# Fitting a minibinder to a Dyadobacter ferredoxin subunit

How does a small protein grip a surface that mixes polar strands with loops carrying both oily side chains and amides? Covering the oily parts can pay, but each polar group buried along the way gives up water and needs a new partner.

That is the problem posed by this Dyadobacter protein, annotated as the ferredoxin subunit of a nitrite reductase or ring-hydroxylating dioxygenase. The sequence may represent just one domain.

Target: MKRLFYIPLFLIIAFACSEDKDAVQADSFIPNSDTKWLLTETEQTVNGKKVWTTVNTLQPEYIIFRYDGVILNGDGKANCCSPKSLLINNKNFEIKPQAEISYSADCAGVFCAPCPVWDVEMNGNEMIIAQCQNPRNKYIRQ

Starting 64-residue minibinder: GERFEDVEVVRREGARLYLRARDEDGREYDLEVDLSGGFRIIAREPPEELPEAALEVARRYLQQ

The predicted pose of the binder on its target:
Amino acid sequence: MKRLFYIPLFLIIAFACSEDKDAVQADSFIPNSDTKWLLTETEQTVNGKKVWTTVNTLQPEYIIFRYDGVILNGDGKANCCSPKSLLINNKNFEIKPQAEISYSADCAGVFCAPCPVWDVEMNGNEMIIAQCQNPRNKYIRQ
Amino acid sequence: GERFEDVEVVRREGARLYLRARDEDGREYDLEVDLSGGFRIIAREPPEELPEAALEVARRYLQQ
Repeated sequence: MKRLFYIPLFLIIAFACSEDKDAVQADSFIPNSDTKWLLTETEQTVNGKKVWTTVNTLQPEYIIFRYDGVILNGDGKANCCSPKSLLINNKNFEIKPQAEISYSADCAGVFCAPCPVWDVEMNGNEMIIAQCQNPRNKYIRQ
Repeated sequence: GERFEDVEVVRREGARLYLRARDEDGREYDLEVDLSGGFRIIAREPPEELPEAALEVARRYLQQ
């Protein structure tokens, strides 16, 4: 007889405790979501000066931000490497997936450099991403 | 054995560096460093832990 009282009470508490609505509401909007950003330049240091170097690749590289902050590649598969949050024009956006994430099978052989926050500057048709101590990357809106 | 004694850049193609690394047991790895996709190491036969030496060699190469 005590188990019947525990089961109903436990289920009610579990439903009330399973709401993540507050975390989603705080960080649900990414500016320029679904925009396709083409990688065009990487920053290098040459003779003590930082310079932008054009990326010349046979295959173009893209980043797309999903509305919930999930980072997608140009093919719509999720990037193997993701921070915990994006700092976009000095505004923090915590990445909390709200829909299914589809990863490429290639992620099985990938090591990600640990970087919990990406610093993102969006200025019109240009975006610059700094991933911790790594060289910065410049993208152009498509 | 996750320490690497020898890491060198073999070549660069766009935003990707191709490295050769050897660990302290003499095992060799062919590594690719993708500079754009979260600064990630891609390996056909990956080591158990992130090869920090490979990341540092890649960063130094880009600071010439």

Every structure and binding outcome here is computed, and none comes from a measurement. A script makes replacements in the best design so far, the template, and each candidate is compared with that template.

## Candidate 1: L62N

I'd call L62N a loser for predicted binding. In the binder's helix, L62 rests against the target's Q44 and P135 and forms a backbone hydrogen bond with its T45. With asparagine, no reliable complex emerges. A small amide is probably a poor substitute for leucine against a proline ring.

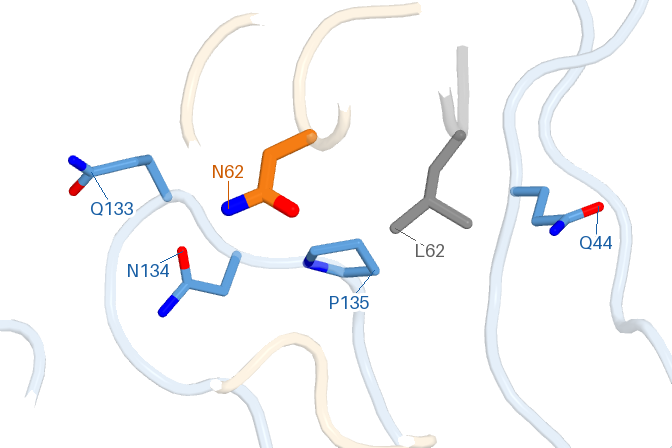
L62N laid onto the earlier pose near target Q44 and P135, with the old side chain gray, the new one orange and target residues blue. In every panel, a dashed line is a polar contact in that particular model; the text follows the consensus of the predictions, so the two can differ.

## Candidate 2: G14A

G14A gives predicted parity with the template. This loop glycine only grazes target N56 and T57, whereas alanine leans on target V55. Meanwhile, hydrogen bonds from binder R59 to target N134 and from binder L62 to target T45 disappear. Gain and losses may cancel, and the template stays.

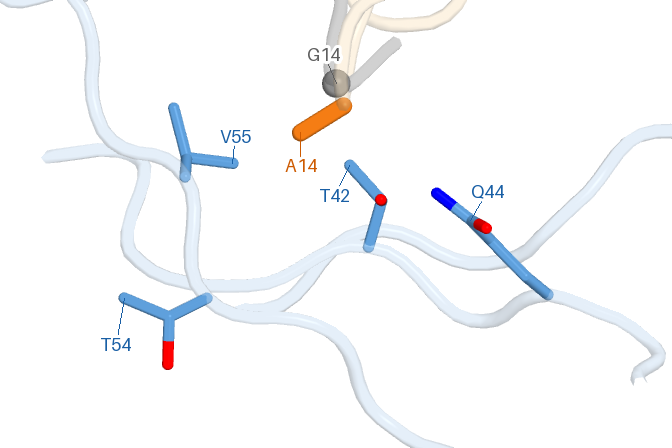
G14A near target T54 and V55, with the old binder laid onto the new pose.

## Candidate 3: F39G and Q63M

The F39G and Q63M variant is a worse predicted binder than the template. Binder loop residue F39 lies against target N134 and P135, its backbone bonded to target Q131, while the helical Q63 hardly reaches target T45. The variant has no dependable pose. Losing the ring is a plausible cause, but neither replacement is tested alone.

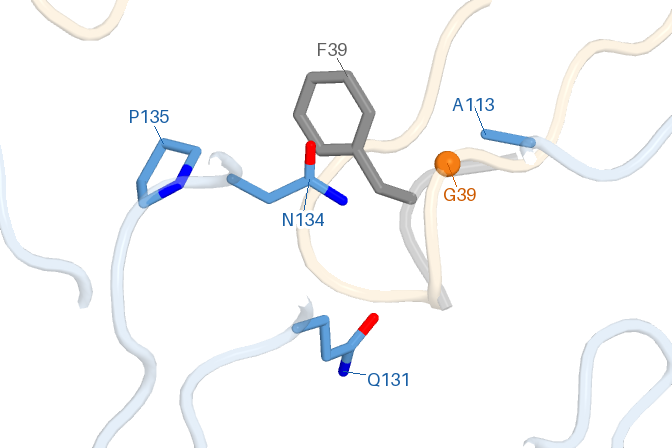
F39G with target A113, Q131, N134 and P135.

## Candidate 4: I41S

For I41S, predicted affinity declines. I41, in the binder's fourth strand, pairs backbone to backbone with target F111. Serine could make the same bond, yet the model cannot place this binder with confidence. Perhaps a branched, hydrophobic side chain helps hold the strand in shape.

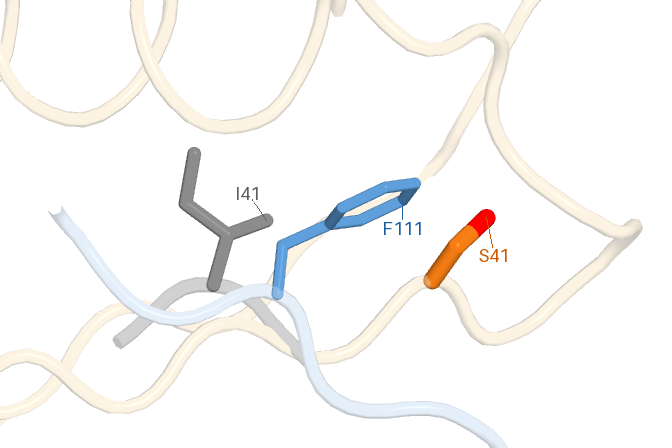
I41S laid onto the earlier pose beside target F111.

## Candidate 5: A15V and I42T

As far as predicted binding goes, A15V with I42T is highly beneficial. Both original residues merely brush the target. Now the binder's loop V15 nestles against target L39 and T42, and its fourth-strand T42 against target V110. Both newcomers are compact and branched, which may suit these spots, though credit cannot be divided.

The wider interface shifts too. Binder R12 meets target Q44, R16 forms a salt bridge with target E61, and the L35 backbone bonds to target N134. Hydrogen bonds from binder A43, R59 and L62 are lost. This becomes the template.

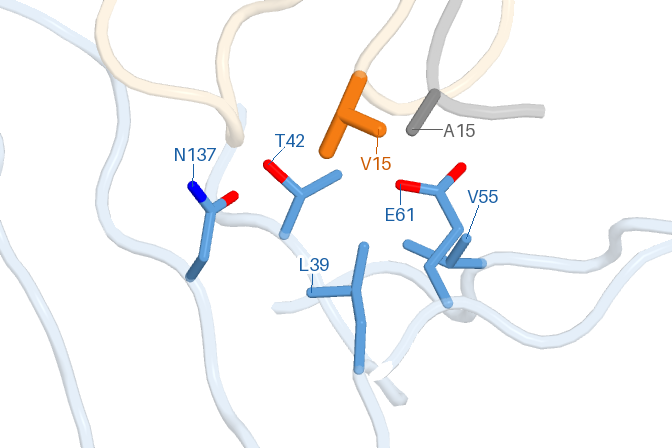
A15V with target L39, T42 and V55.

## Candidate 6: T42W

With T42W, predicted binding comes out much weaker than the template's. The binder's threonine sits against target V110, but tryptophan finds no lasting partner. Binder R12 also leaves target Q44, and L35 loses target N134 and P135. The bulky ring seems to unsettle the fit well beyond its own position.

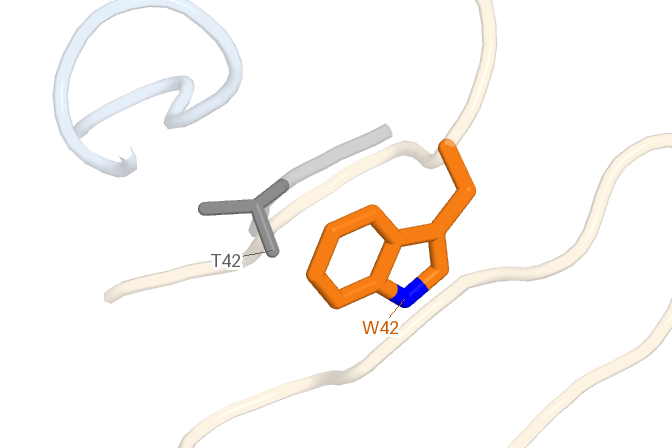
T42W, with the old binder laid onto the new pose and no target residue close enough to draw.

## Candidate 7: R40Q

I'd call R40Q a winner for predicted binding. On the binder's fourth strand, arginine lies against target C81 and V110. Glutamine keeps both, adds target C80 and hydrogen-bonds to target N79, as does the backbone of binder G37. A shorter, neutral amide apparently matches this loop better. Q40 carries forward.

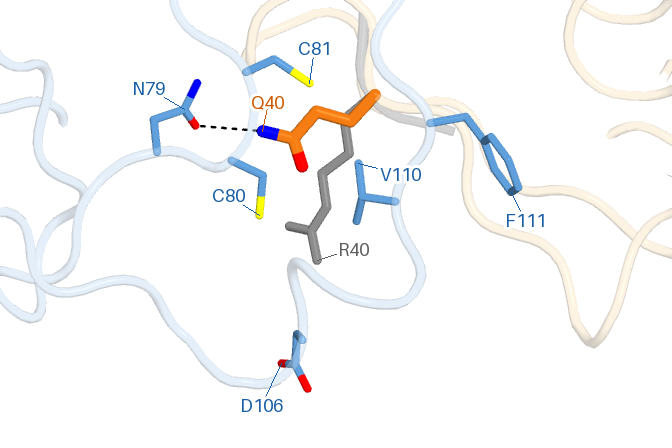
R40Q with target N79, C80, C81 and V110.

## Candidate 8: F39M

F39M brings a predicted affinity gain. In the current template, binder F39 touches target A113 and N134 and pairs with the A113 backbone. Methionine preserves all of this, so the changes lie next door. Binder L35 now packs against target N134, the S36 backbone bonds to target Y139, and the G38 backbone switches from target Q131 to N134. A flexible side chain may let the loop settle more closely. M39 joins the template.

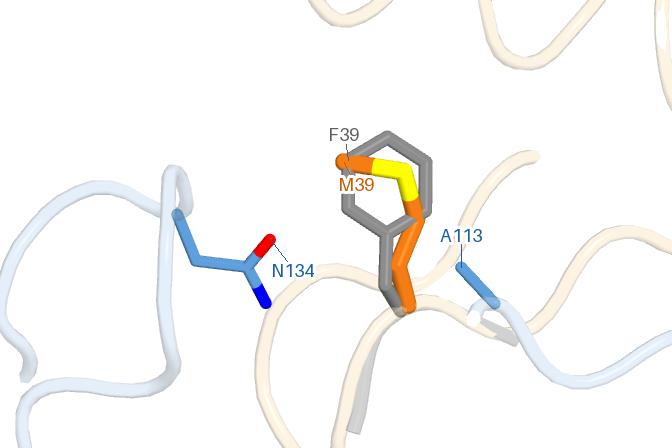
F39M beside target A113 and N134.

## Candidate 9: I41V

The I41V variant is predicted to bind about as well as the template. Valine keeps the strand's backbone bond to target F111, although binder R59 loses a hydrogen bond to target Q133. Unlike serine, valine retains isoleucine's branching and oily character, which may explain the tolerance. The template keeps I41.

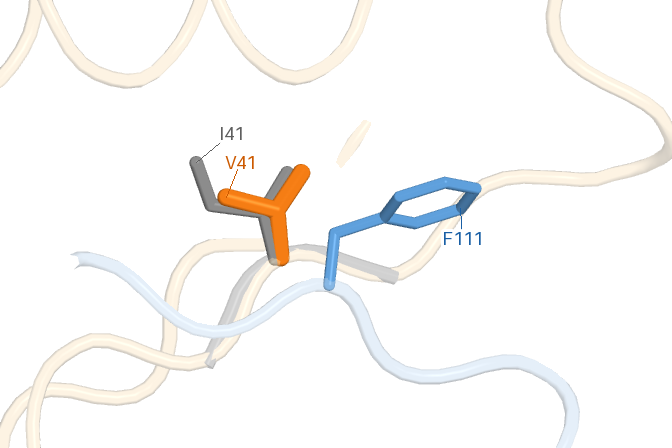
I41V beside target F111.

## Candidate 10: V15F and G38P

For V15F with G38P, predicted affinity falls steeply. The template's V15 contacts target L39 and T42, and its G38 backbone bonds to target N134. The variant yields no trustworthy pose. Phenylalanine may crowd the first site, while proline stiffens the loop and lacks a backbone NH. Either could be responsible.

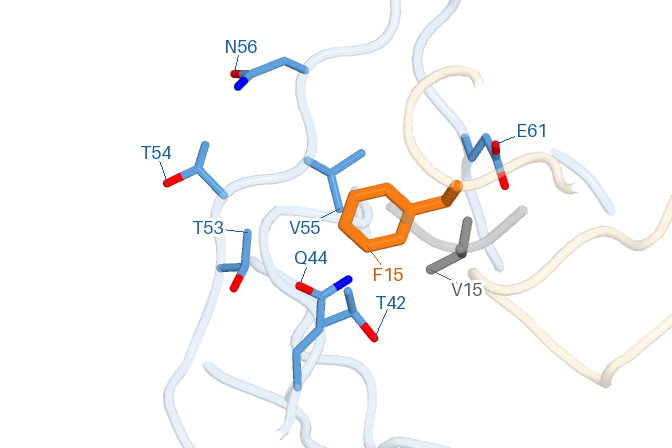
V15F with target T42, Q44 and V55.

## Candidate 11: R12L

For predicted binding, R12L is highly detrimental. From the binder's first strand, R12 hydrogen-bonds to target T42 and the E43 backbone while lying along target Q44 and P135. Leucine offers a greasy surface but no side-chain hydrogen bonds, and no convincing complex results.

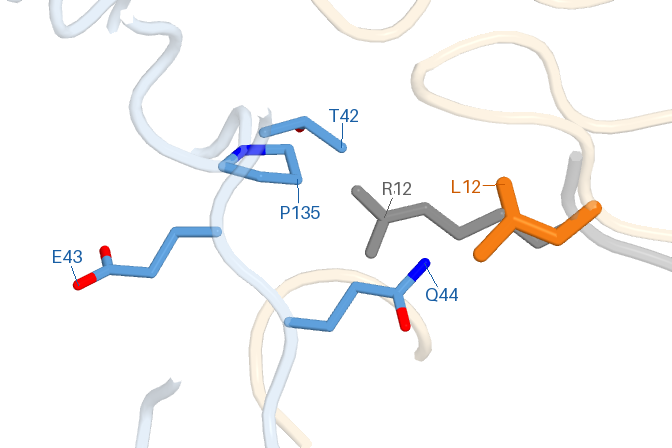
R12L laid onto the earlier pose near target T42, E43, Q44 and P135.

## Candidate 12: R12Q

With R12Q, predicted binding comes out far weaker than the template's. Glutamine can donate hydrogen bonds, yet again the binder's placement is uncertain. Polarity alone seems insufficient: engaging target T42 and E43 together probably takes arginine's reach and its several donor groups.

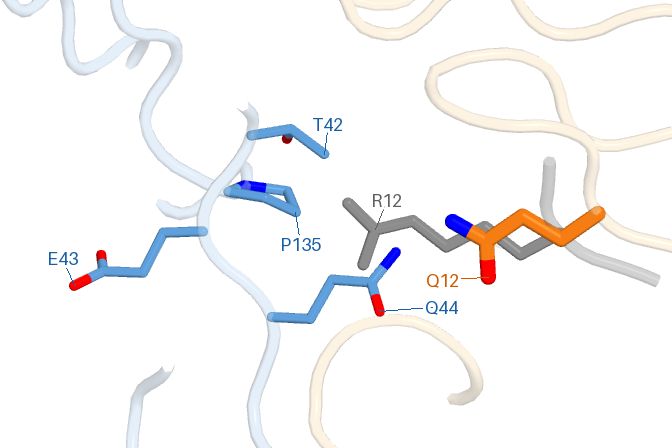
R12Q with target T42, E43, Q44 and P135.

## Candidate 13: R12H and V15N

I'd call R12H with V15N a heavy loser for predicted binding. Binder H12 trades arginine's network for a hydrogen bond to target Q44. Binder N15 gives up valine's packing on target L39 and T42 to bond with target N137, which binder L35 releases. The new polar contacts apparently repay little of what is lost, though the two effects cannot be separated.

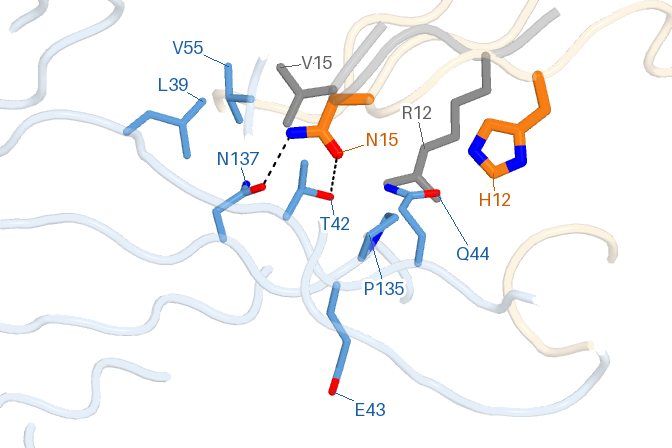
V15N and R12H with target L39, T42, Q44 and N137.

## Candidate 14: G38Q

G38Q brings a large predicted affinity loss. The binder's loop glycine bonds to target N134 through its backbone. Glutamine instead lies against target W118 and Q131, with a backbone bond to the latter. Binder V15 picks up target V55, but R12 loses target T42, E43 and Q44. Accommodating a side chain here probably shifts the binder at that arginine's expense.

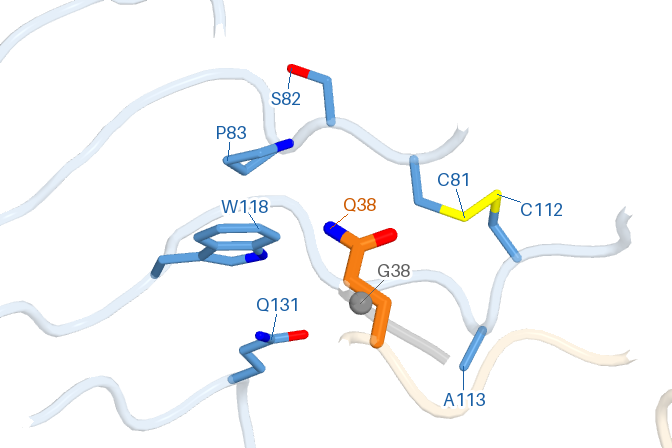
G38Q with target A113, W118 and Q131.

## Candidate 15: R16L and L62R

The R16L and L62R variant is a far worse predicted binder than the template. It removes both the salt bridge from the binder's second strand to target E61 and the leucine resting on target P135. No reliable pose remains. Each change breaks a sensible chemical match, but their shares of the damage are unknown.

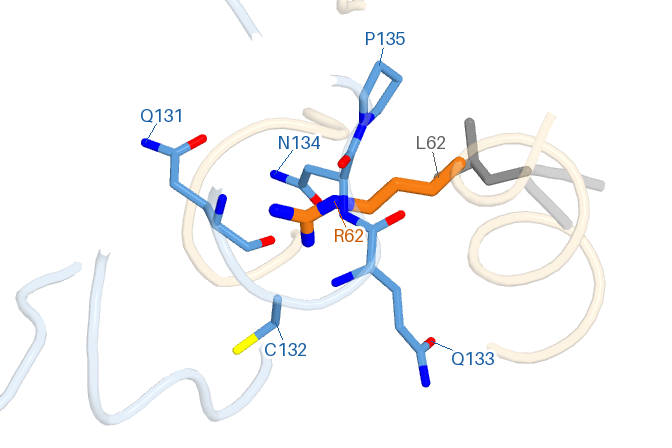
L62R laid onto the earlier pose near target Q133, N134 and P135.

## Candidate 16: I41V and L55V

For I41V with L55V, predicted affinity improves. Binder V41 keeps its backbone bond to target F111 and now packs against that residue too. In the binder's helix, L55 touches only target A113, whereas valine reaches F111 as well. Binder R59 also gains a bond to the target's P114 backbone.

I41V alone is neutral on this same template, so the gain appears to need L55V, by itself or in combination. The smaller side chains may make room for the target's ring. Both carry forward.

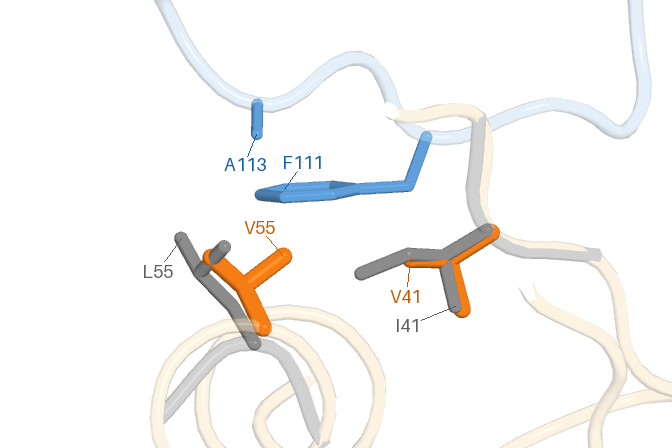
I41V and L55V with target F111 and A113.

## Candidate 17: L35A

As far as predicted binding goes, L35A is strongly detrimental. This binder loop leucine covers target N134 and P135, with backbone bonds to N134 and N137. Alanine retains only the N137 bond. Binder G38 gains a bond to target Q131, but R12 loses target T42, E43 and Q44. Leucine's bulk likely braces this whole region.

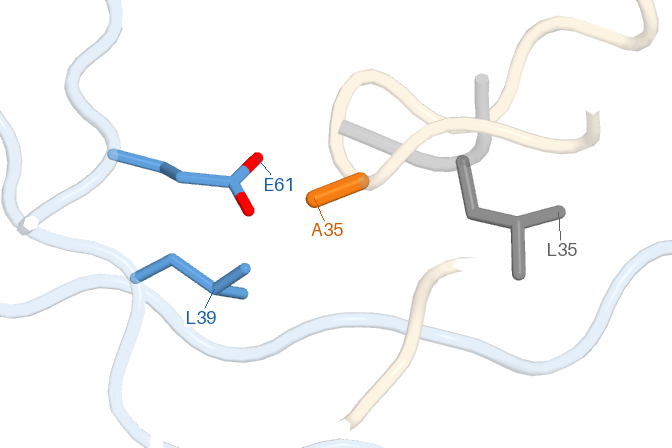
L35A near target L39 and E61, with the old binder laid onto the new pose.

## Candidate 18: E48R

With E48R, predicted binding comes out about equal to the template's. Neither residue at this binder loop position holds a contact with the target, which probably explains why reversing the charge matters so little. Binder E52 newly touches target F111, without evident benefit. The template stays.

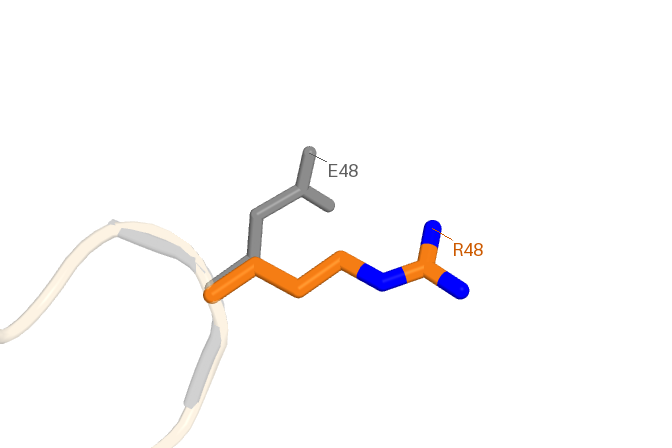
E48R, with no target residue close enough to draw.

## Candidate 19: Q63R

I'd call Q63R neutral for predicted binding. Near the end of the binder's helix, neither glutamine nor arginine consistently engages the target, so the added charge has no obvious partner. The template keeps Q63.

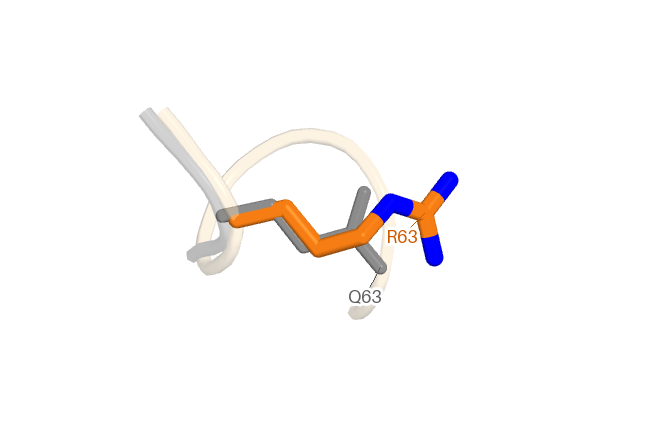
Q63R, with no target residue close enough to draw.

## What this target wants

The best design is candidate 16, carrying A15V, F39M, R40Q, I41V, I42T and L55V. Its interface is modelled with confidence, and it is predicted to bind far better than the start.

Final sequence: GERFEDVEVVRREGVRLYLRARDEDGREYDLEVDLSGGMQVTAREPPEELPEAAVEVARRYLQQ

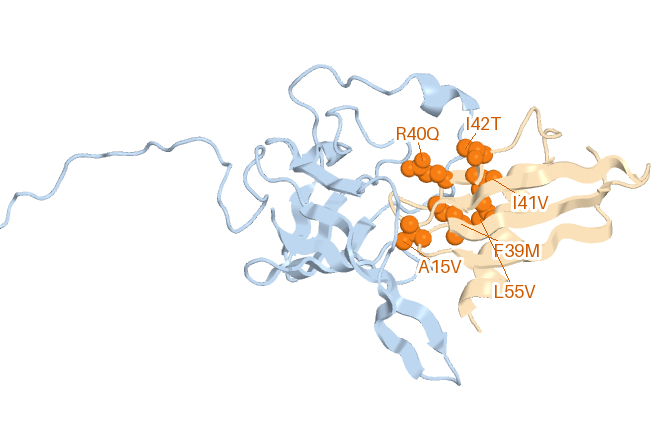
The final complex, with the target pale blue, the binder pale orange and side chains that differ from the start as orange spheres.

Along the target's strands, the predictions favor arginine at binder position 12, bonding to target T42 and E43, and a compact hydrophobe at 15, against target L39 and T42. The binder's R16 supplies a salt bridge to target E61.

Around target N134 and P135, they favor leucines at binder positions 35 and 62, glycine at 38 and a flexible methionine at 39. Target N79 suits a neutral amide at binder position 40. Along target V110 to A113, small branched residues fare best: valine at binder positions 41 and 55, and threonine at 42. Binder positions 48 and 63 tolerate arginine without gain.

The predictions argue against replacing R12, trimming L35, adding bulk at 38 or 42, and putting small polar residues at 41 or 62. They also disfavor winning a local contact at the cost of the network around binder R12.